Target, peptidase inhibitor I78 from Erythrobacteraceae (possibly a single domain of it): MRIPILTSLALPLAACAGNAEPAETPADRMRQLTGGMCDADAVQNYLGRQANDEIGEEIVEKSGATILRWGPPYSNWTMDYRSNRVNVRYDAAMTITEITCG

Starting nanobody (VHH): QVQLVESGGGLVQAGGSLRLSCAASGRTFSFPAMGWFRQAPGKEREFVAVVNVIRGRTDYAHSVKGRFTISRDNAKNTVYLQMNSLKPEDTAVYYCAVSHDGSLREDFDYWGQGTQVTVSS

The two are predicted to dock like this:
């Protein structure tokens, strides 16, 4: 008779604590599901707001983009196109003046 | 006008560590991408590491993965490079770079003057 291999199922608790990253935010999940496609129409309500870190993060989240590009006054962008990038222009008063994808 | 102020370079023995810092001025909020490049004598400038604003996503050159760690302090508009287990092959001028574009690797808008890192065997 074979003895059952029920020795110490020391499945280490470490397996359960695989140091899982904090749960994904709903925004992170949506970006993964959509492949990061930018929708600028979803964020036109940010026109006229002050450019800052918090607003930039909100625009990225709500547009579905994964890349943010700021356009400071008098700056030029590269001519490349990226479907997962949201572009946000602001003026010298830090006011957001244009939001586009590419 | 954006200016980059680098510090932390120097001479170190193989196996040692250095921490590079780069503070960006002339802007009141963070850059979407901040990173490090290096240029060894007789070689082209090469990418080392980048961090961006979206969840602190990072990317590293294969040759430095596991040894170097990039991080940022958004409140200070500062990027750091912790370099551990240094090898003579890491000897180079290290350049800080920042971009209004959150892309992870190239076409950075502003560059520092560079800081020398020398790793002796």
């Amino acid at each position: 008779m074979r003895i059952p291999i029920l020795t110490s199922l020391a499945l280490p608790l470490a397996a359960c604590a695989g140091n899982a990253e904090p749960a994904e935010t709903p925004a992170d999940r949506m970006r993964q599901l959509t492949g990061g496609m930018c929708d600028a129409d979803a964020v036109q309500n940010y026109l006229g707001r002050q450019a800052n870190d918090e607003i930039g993060e909100e625009i990225v989240e709500k547009s579905g983009a994964t890349i943010l590009r700021w356009g400071p006054p008098y700056s030029n962008w590269t001519m490349d196109y990226r479907s997962n990038r949201v572009n946000v222009r602001y003026d010298a008063a830090m006011t957001i003046t244009e939001i586009t994808c590419g | 006008q954006v200016q980059l102020v680098e510090s932390g370079g120097g001479l170190v023995q193989a196996g040692g560590s250095l921490r590079l810092s780069c503070a960006a001025s002339g802007r009141t909020f963070s850059f979407p991408a901040m990173g490090w490049f290096r240029q060894a004598p007789g070689k082209e400038r090469e990418f080392v590491a980048v961090v961006n604003v979206i969840r602190g996503r990072t990317d590293y050159a294969h040759s430095v993965k596991g040894r170097f760690t990039i991080s940022r302090d958004n409140a200070k508009n500062t990027v750091y490079l912790q370099m551990n287990s240094l090898k003579p092959e890491d000897t180079a001028v290290y350049y800080c770079a920042v971009s209004h574009d959150g892309s992870l690797r190239e076409d950075f808008d502003y560059w520092g003057q560079g800081t020398q890192v020398t790793v002796s065997s």

The site centers on the target's L68-R69-W70 strand, which binder CDR3 joins through backbone hydrogen bonds. CDR1 covers a largely hydrophobic patch formed by target A51, N52, W70, Y90 and M94, next to the acidic D53. CDR2 reaches target V60, while target R82 and R85 lie beside CDR3. Numbering runs sequentially along each chain and follows no antibody scheme.

All structures here are modeled, and every binding outcome is a prediction drawn from them, not a measurement. Substitutions are in the binder, and each variant is built on the current lead, initially the starting nanobody.

F29V+I54K replaces the ring resting on the hydrophobic patch and the isoleucine touching target V60. Under this pair, predicted affinity falls sharply. The model cannot place the binder reliably, so there are no new contacts to read. Valine may be too short to cover the patch, and lysine may suit its nonpolar neighbor poorly.

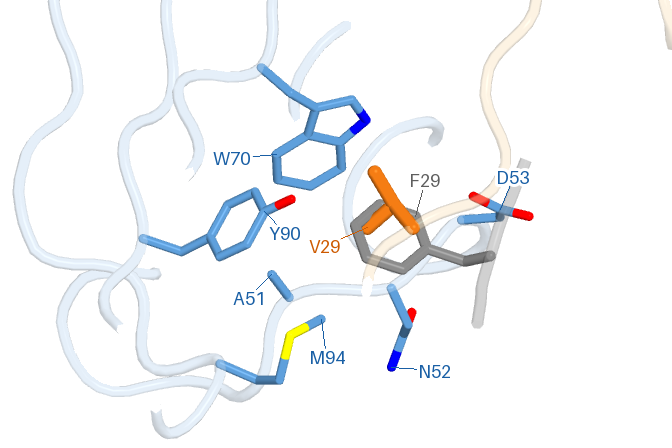
F29V, with the old side chain in gray, the new one in orange, and target residues including W70, Y90 and M94 in blue. The close-ups each come from a single predicted structure, whose polar contacts are dashed; a bond that most other predictions lack is treated as absent in the text.

S30P+S103D changes two serines, the first hydrogen-bonded to target D53 and the second lying against target R82. Relative to the current lead, modeled binding deteriorates badly, and no dependable complex emerges. Proline has neither a hydroxyl nor a backbone NH, so it plausibly breaks the bonds to D53, though the aspartate could also contribute.

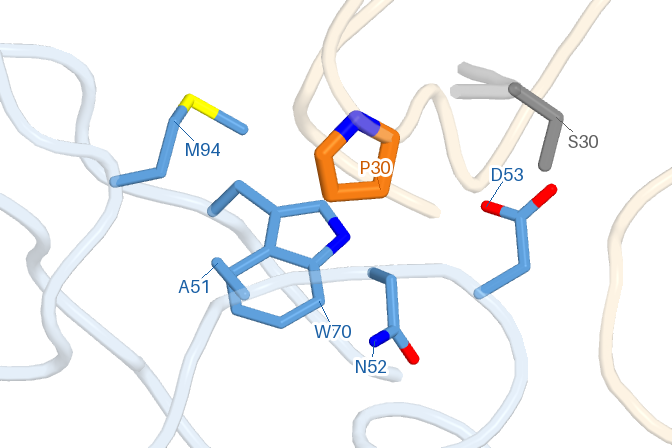
S30P near target N52, D53 and W70.

T28M+G102R alters a threonine that grazes target M94 and a glycine whose backbone bonds to that of target L68. According to the prediction, this variant binds far worse than the current lead. Its placement is uncertain, but a reasonable guess is that the closely paired backbones leave no room for arginine.

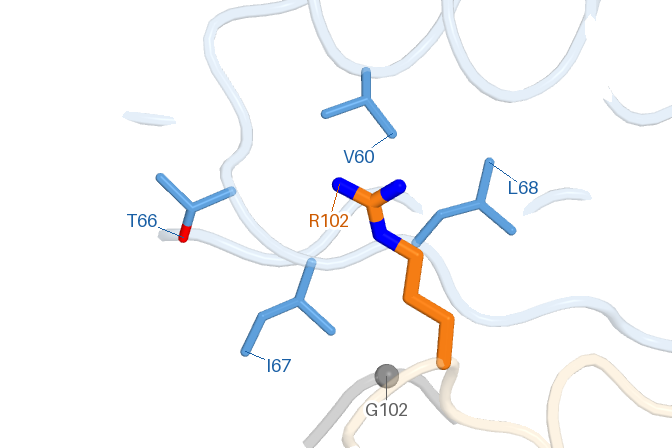
G102R beside target T66, I67 and L68.

F29Q+S103E swaps the ring on the hydrophobic patch for an amide, and the serine by target R82 for an acid. Computed affinity drops steeply, with no convincing binding mode. Glutamate near arginine looks attractive on paper, but it may not fit, and glutamine is probably a poor partner for target W70, Y90 and M94.

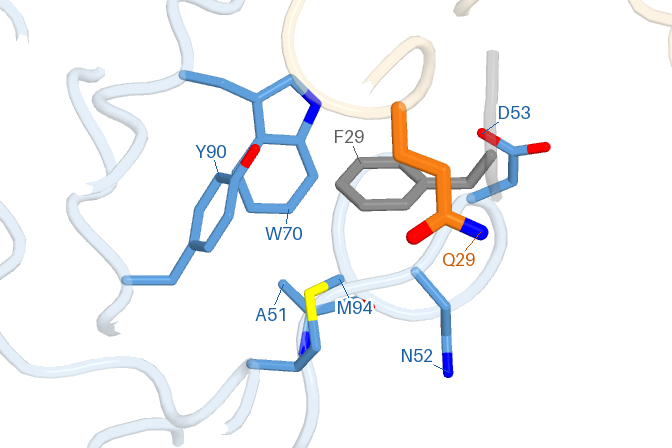
F29Q overlaid on the lead's pose, with target W70, Y90 and M94.

S30E+P32R replaces the serine bonded to target D53 and the proline resting on target L68 and W70. Against the current lead, predicted binding is much weaker, and the geometry is unresolved. Glutamate could repel D53, while arginine would bring a long, charged chain into a compact nonpolar contact.

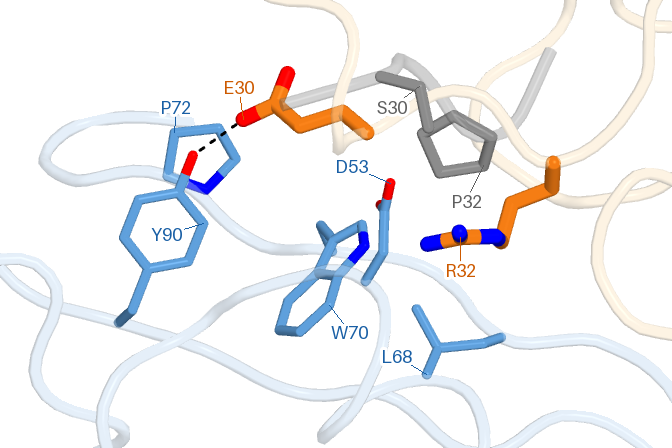
S30E+P32R with target D53, L68 and W70.

T28W+S103W puts tryptophans where threonine brushes target M94 and serine meets target R82. The model has this variant binding far worse than the current lead and offers no trustworthy structure. Crowding is a plausible cause, although the pair does not reveal which position is responsible.

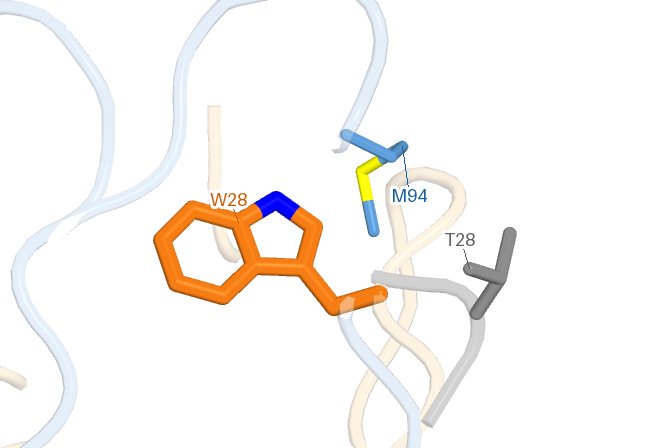
T28W superimposed on the lead's pose, next to target M94.

H100G+S103V changes the serine by target R82 along with a histidine that lies against target W70 and P72 and pairs with the W70 backbone. With these substitutions, expected affinity goes down a long way, and no clear pose remains. Glycine can still make the backbone bond, but it gives up the ring packing and may loosen CDR3.

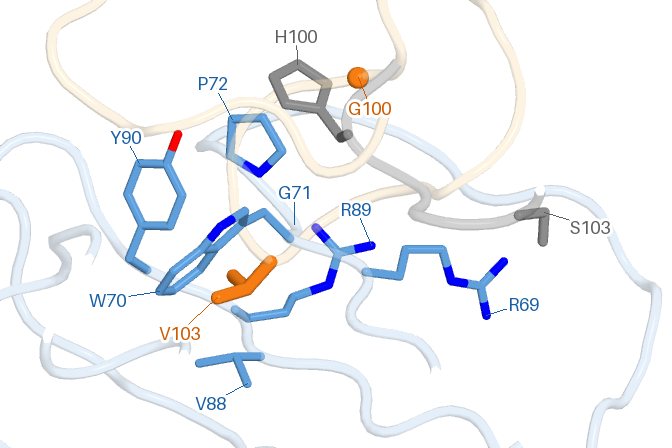
H100G+S103V placed on the lead's pose, with target R69, W70 and P72.

F29M+D101R replaces the ring on the hydrophobic patch and an aspartate that touches target R69 and forms a salt bridge with target R85. Compared with the current lead, modeled binding suffers heavily. There is no reliable structure to inspect, but a positive charge facing those arginines is the obvious suspect, so methionine cannot be judged separately.

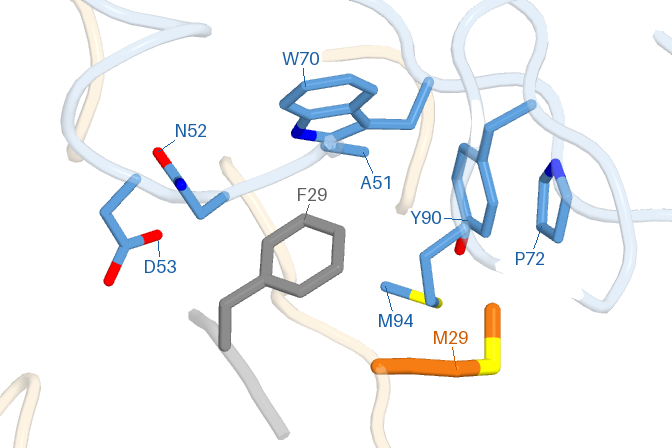
F29M overlaid on the lead's pose, among target N52, W70, Y90 and M94.

R27L+S103Y changes an arginine in glancing contact with target W70 and Y90, plus the serine beside target R82. This variant is predicted to bind much more weakly than the current lead, without a settled orientation. Since binder R27 makes so little contact, the bulk of tyrosine seems the likelier cause.

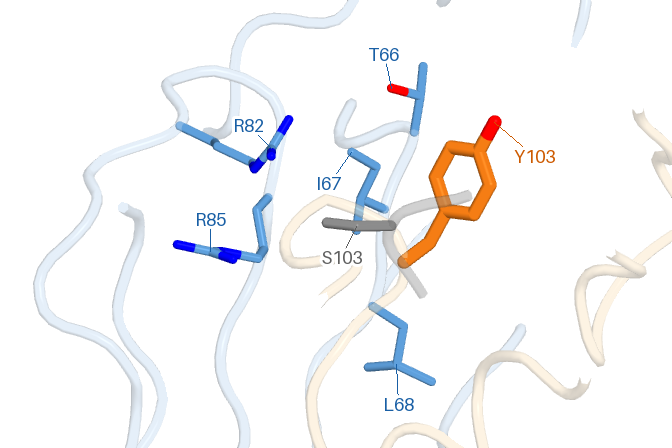
S103Y laid onto the lead's pose, near target I67, R82 and R85.

R27K+F29L keeps the charge of that peripheral arginine and makes the ring on the hydrophobic patch aliphatic. Predicted affinity holds about steady, and the current lead stays. The pose shifts and binder K27 makes no lasting contact, but L29 reaches the same target residues as phenylalanine. The patch apparently does not require an aromatic partner.

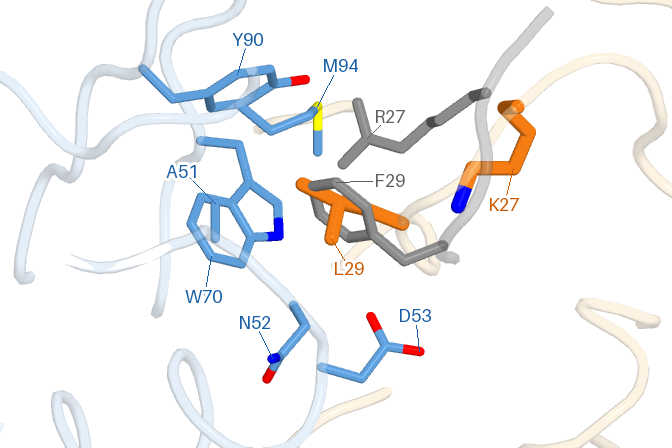
R27K+F29L with target A51, N52, W70, Y90 and M94.

F29I+H100Y replaces the same phenylalanine and the histidine lying on target W70 and P72. Relative to the current lead, modeled binding improves, and both substitutions carry forward. Binder I29 covers the patch apart from target A51, and Y100 keeps the histidine's packing and backbone bond. Nearby, binder D101 gains a salt bridge to target R69, and binder S103 a hydrogen bond to target R85. A better-seated CDR3 may explain the gain, but neither substitution can take the credit alone.

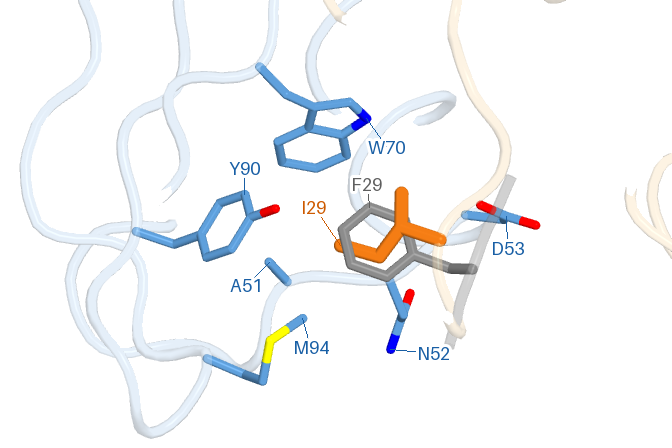
F29I with target N52, W70, Y90 and M94.

Y100P+S103V changes the new tyrosine on target W70 and P72, and a serine that now touches target I67 and hydrogen-bonds to target R82 and R85. The prediction puts this variant far below the current lead, with no credible docking. Proline lacks the backbone NH used in strand pairing and valine lacks a hydroxyl, so both could undo CDR3 hydrogen bonds.

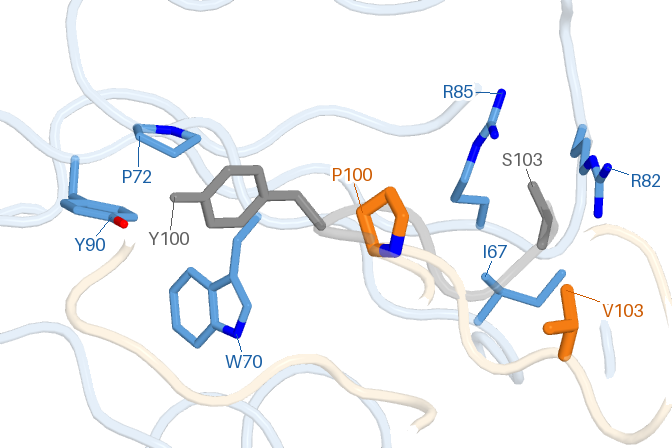
Y100P+S103V with target W70, P72, R82 and R85.

V53R+Y100H replaces a valine with no consistent target contact and returns the tyrosine on target W70 and P72 to histidine. Under this pair, computed affinity goes up, making it the current lead. Binder R53 lies against target D53 and forms salt bridges with both it and target E57, while binder H100 makes the same contacts as tyrosine. The new charge pairing with this acidic helix is the likely reason, although V53R is not tested alone.

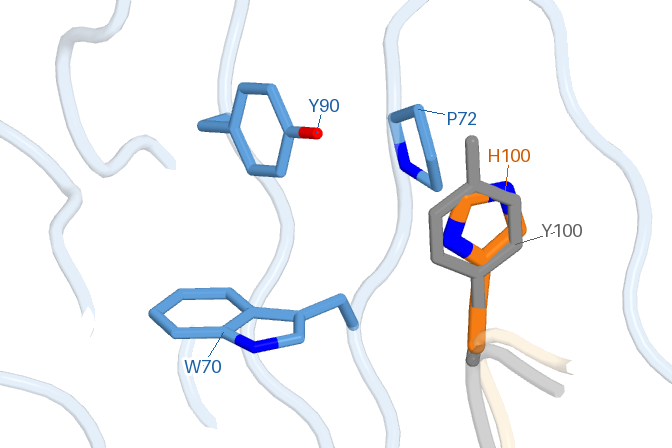
Y100H beside target W70, P72 and Y90.

I29K+R55E changes the isoleucine on the hydrophobic patch and an arginine that forms a salt bridge with target D28 while sitting near the like-charged target R31. Next to the current lead, predicted binding deteriorates severely, leaving no interpretable pose. Burying lysine in the patch is probably costly, and glutamate could repel D28 even if it suits R31.

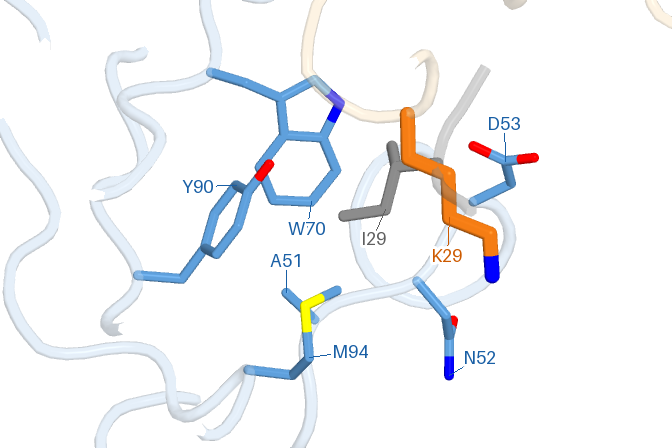
I29K superimposed on the lead's pose, with target W70, Y90 and M94.

I54N+R55F replaces an isoleucine now nestled against target E57, V60 and L68, and the arginine paired with target D28. According to the model, this variant binds worse than the current lead. Binder N54 retains only target V60, and binder F55 rests on target R31 and T66 with no salt bridge. Binder S103 also loses its hydrogen bonds to target R82 and R85. The new ring packing apparently fails to repay those losses.

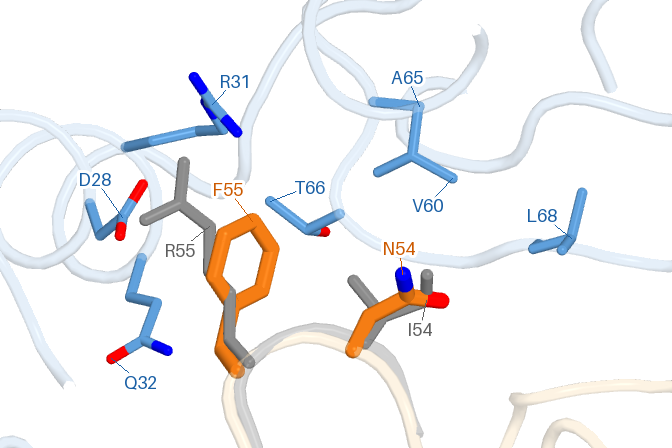
I54N+R55F, with the previous binder laid onto the new pose, near target D28, R31, V60 and T66.

R55K+G102W exchanges the arginine at target D28 for another cation and adds a large ring to the glycine paired with target L68. Expected affinity plunges, and the model finds no firm placement. Lysine could in principle keep the salt bridge, so suspicion falls on tryptophan crowding the strand, consistent with the earlier G102R variant.

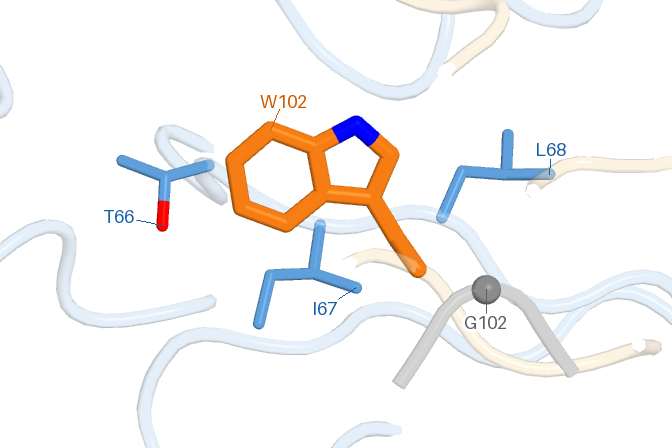
G102W beside target T66, I67 and L68.

R55E+D101W alters the arginine paired with target D28 and the aspartate bridging target R69 and R85. Relative to the current lead, modeled binding is far poorer, and the new contacts cannot be assigned. Losing salt bridges in both CDR2 and CDR3 is a likely cause, perhaps compounded by the size of tryptophan.

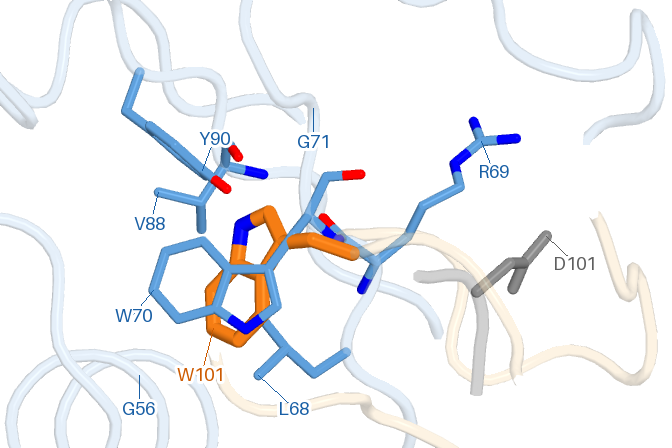
D101W overlaid on the lead's pose, with target L68, R69 and W70.

The best design overall comes from the V53R+Y100H variant. Because position 100 is back to histidine, it differs from the start only by F29I+V53R. Its interface is modeled with confidence, and it is predicted to bind far better than the starting nanobody.

Final sequence: QVQLVESGGGLVQAGGSLRLSCAASGRTISFPAMGWFRQAPGKEREFVAVVNRIRGRTDYAHSVKGRFTISRDNAKNTVYLQMNSLKPEDTAVYYCAVSHDGSLREDFDYWGQGTQVTVSS

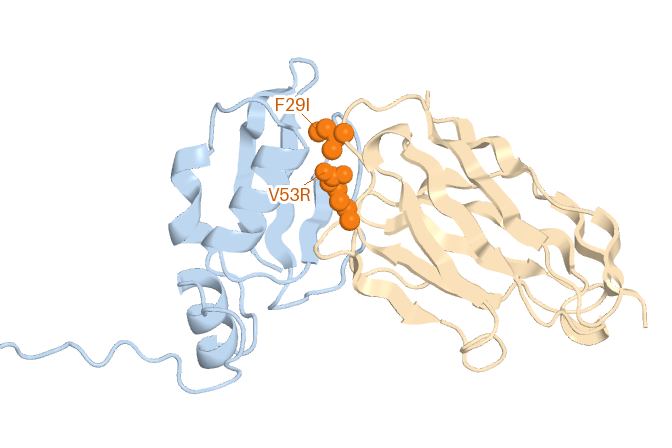
The final complex, with the target in pale blue, the binder in pale orange, and the F29I and V53R side chains as orange spheres.

For this target, the predictions favor a substantial hydrophobic side chain at binder position 29, against target W70, Y90 and M94. Isoleucine, leucine and phenylalanine all fit, whereas variants carrying valine, methionine, glutamine or lysine fare badly. Alongside it, the favored CDR1 keeps S30 to hydrogen-bond with target D53 and P32 to cover target L68 and W70.

In CDR2, the models favor a hydrophobic residue flanked by positive charges: binder R53 for target D53 and E57, binder I54 for target V60 and L68, and binder R55 for target D28. In CDR3, they favor intact backbone pairing with the target strand, with histidine or tyrosine at 100 and glycine at 102. Aspartate at 101 complements target R69 and R85, and a small serine at 103 bonds to target R82 and R85. Every variant that replaces this serine is predicted to bind far worse.

Since substitutions always come in pairs here, preferences at single positions remain inferences. With that caveat, the predictions argue against polar residues on the hydrophobic patch, proline at binder position 30 or 100, bulk at 102 or 103, and charge reversals at the salt bridges.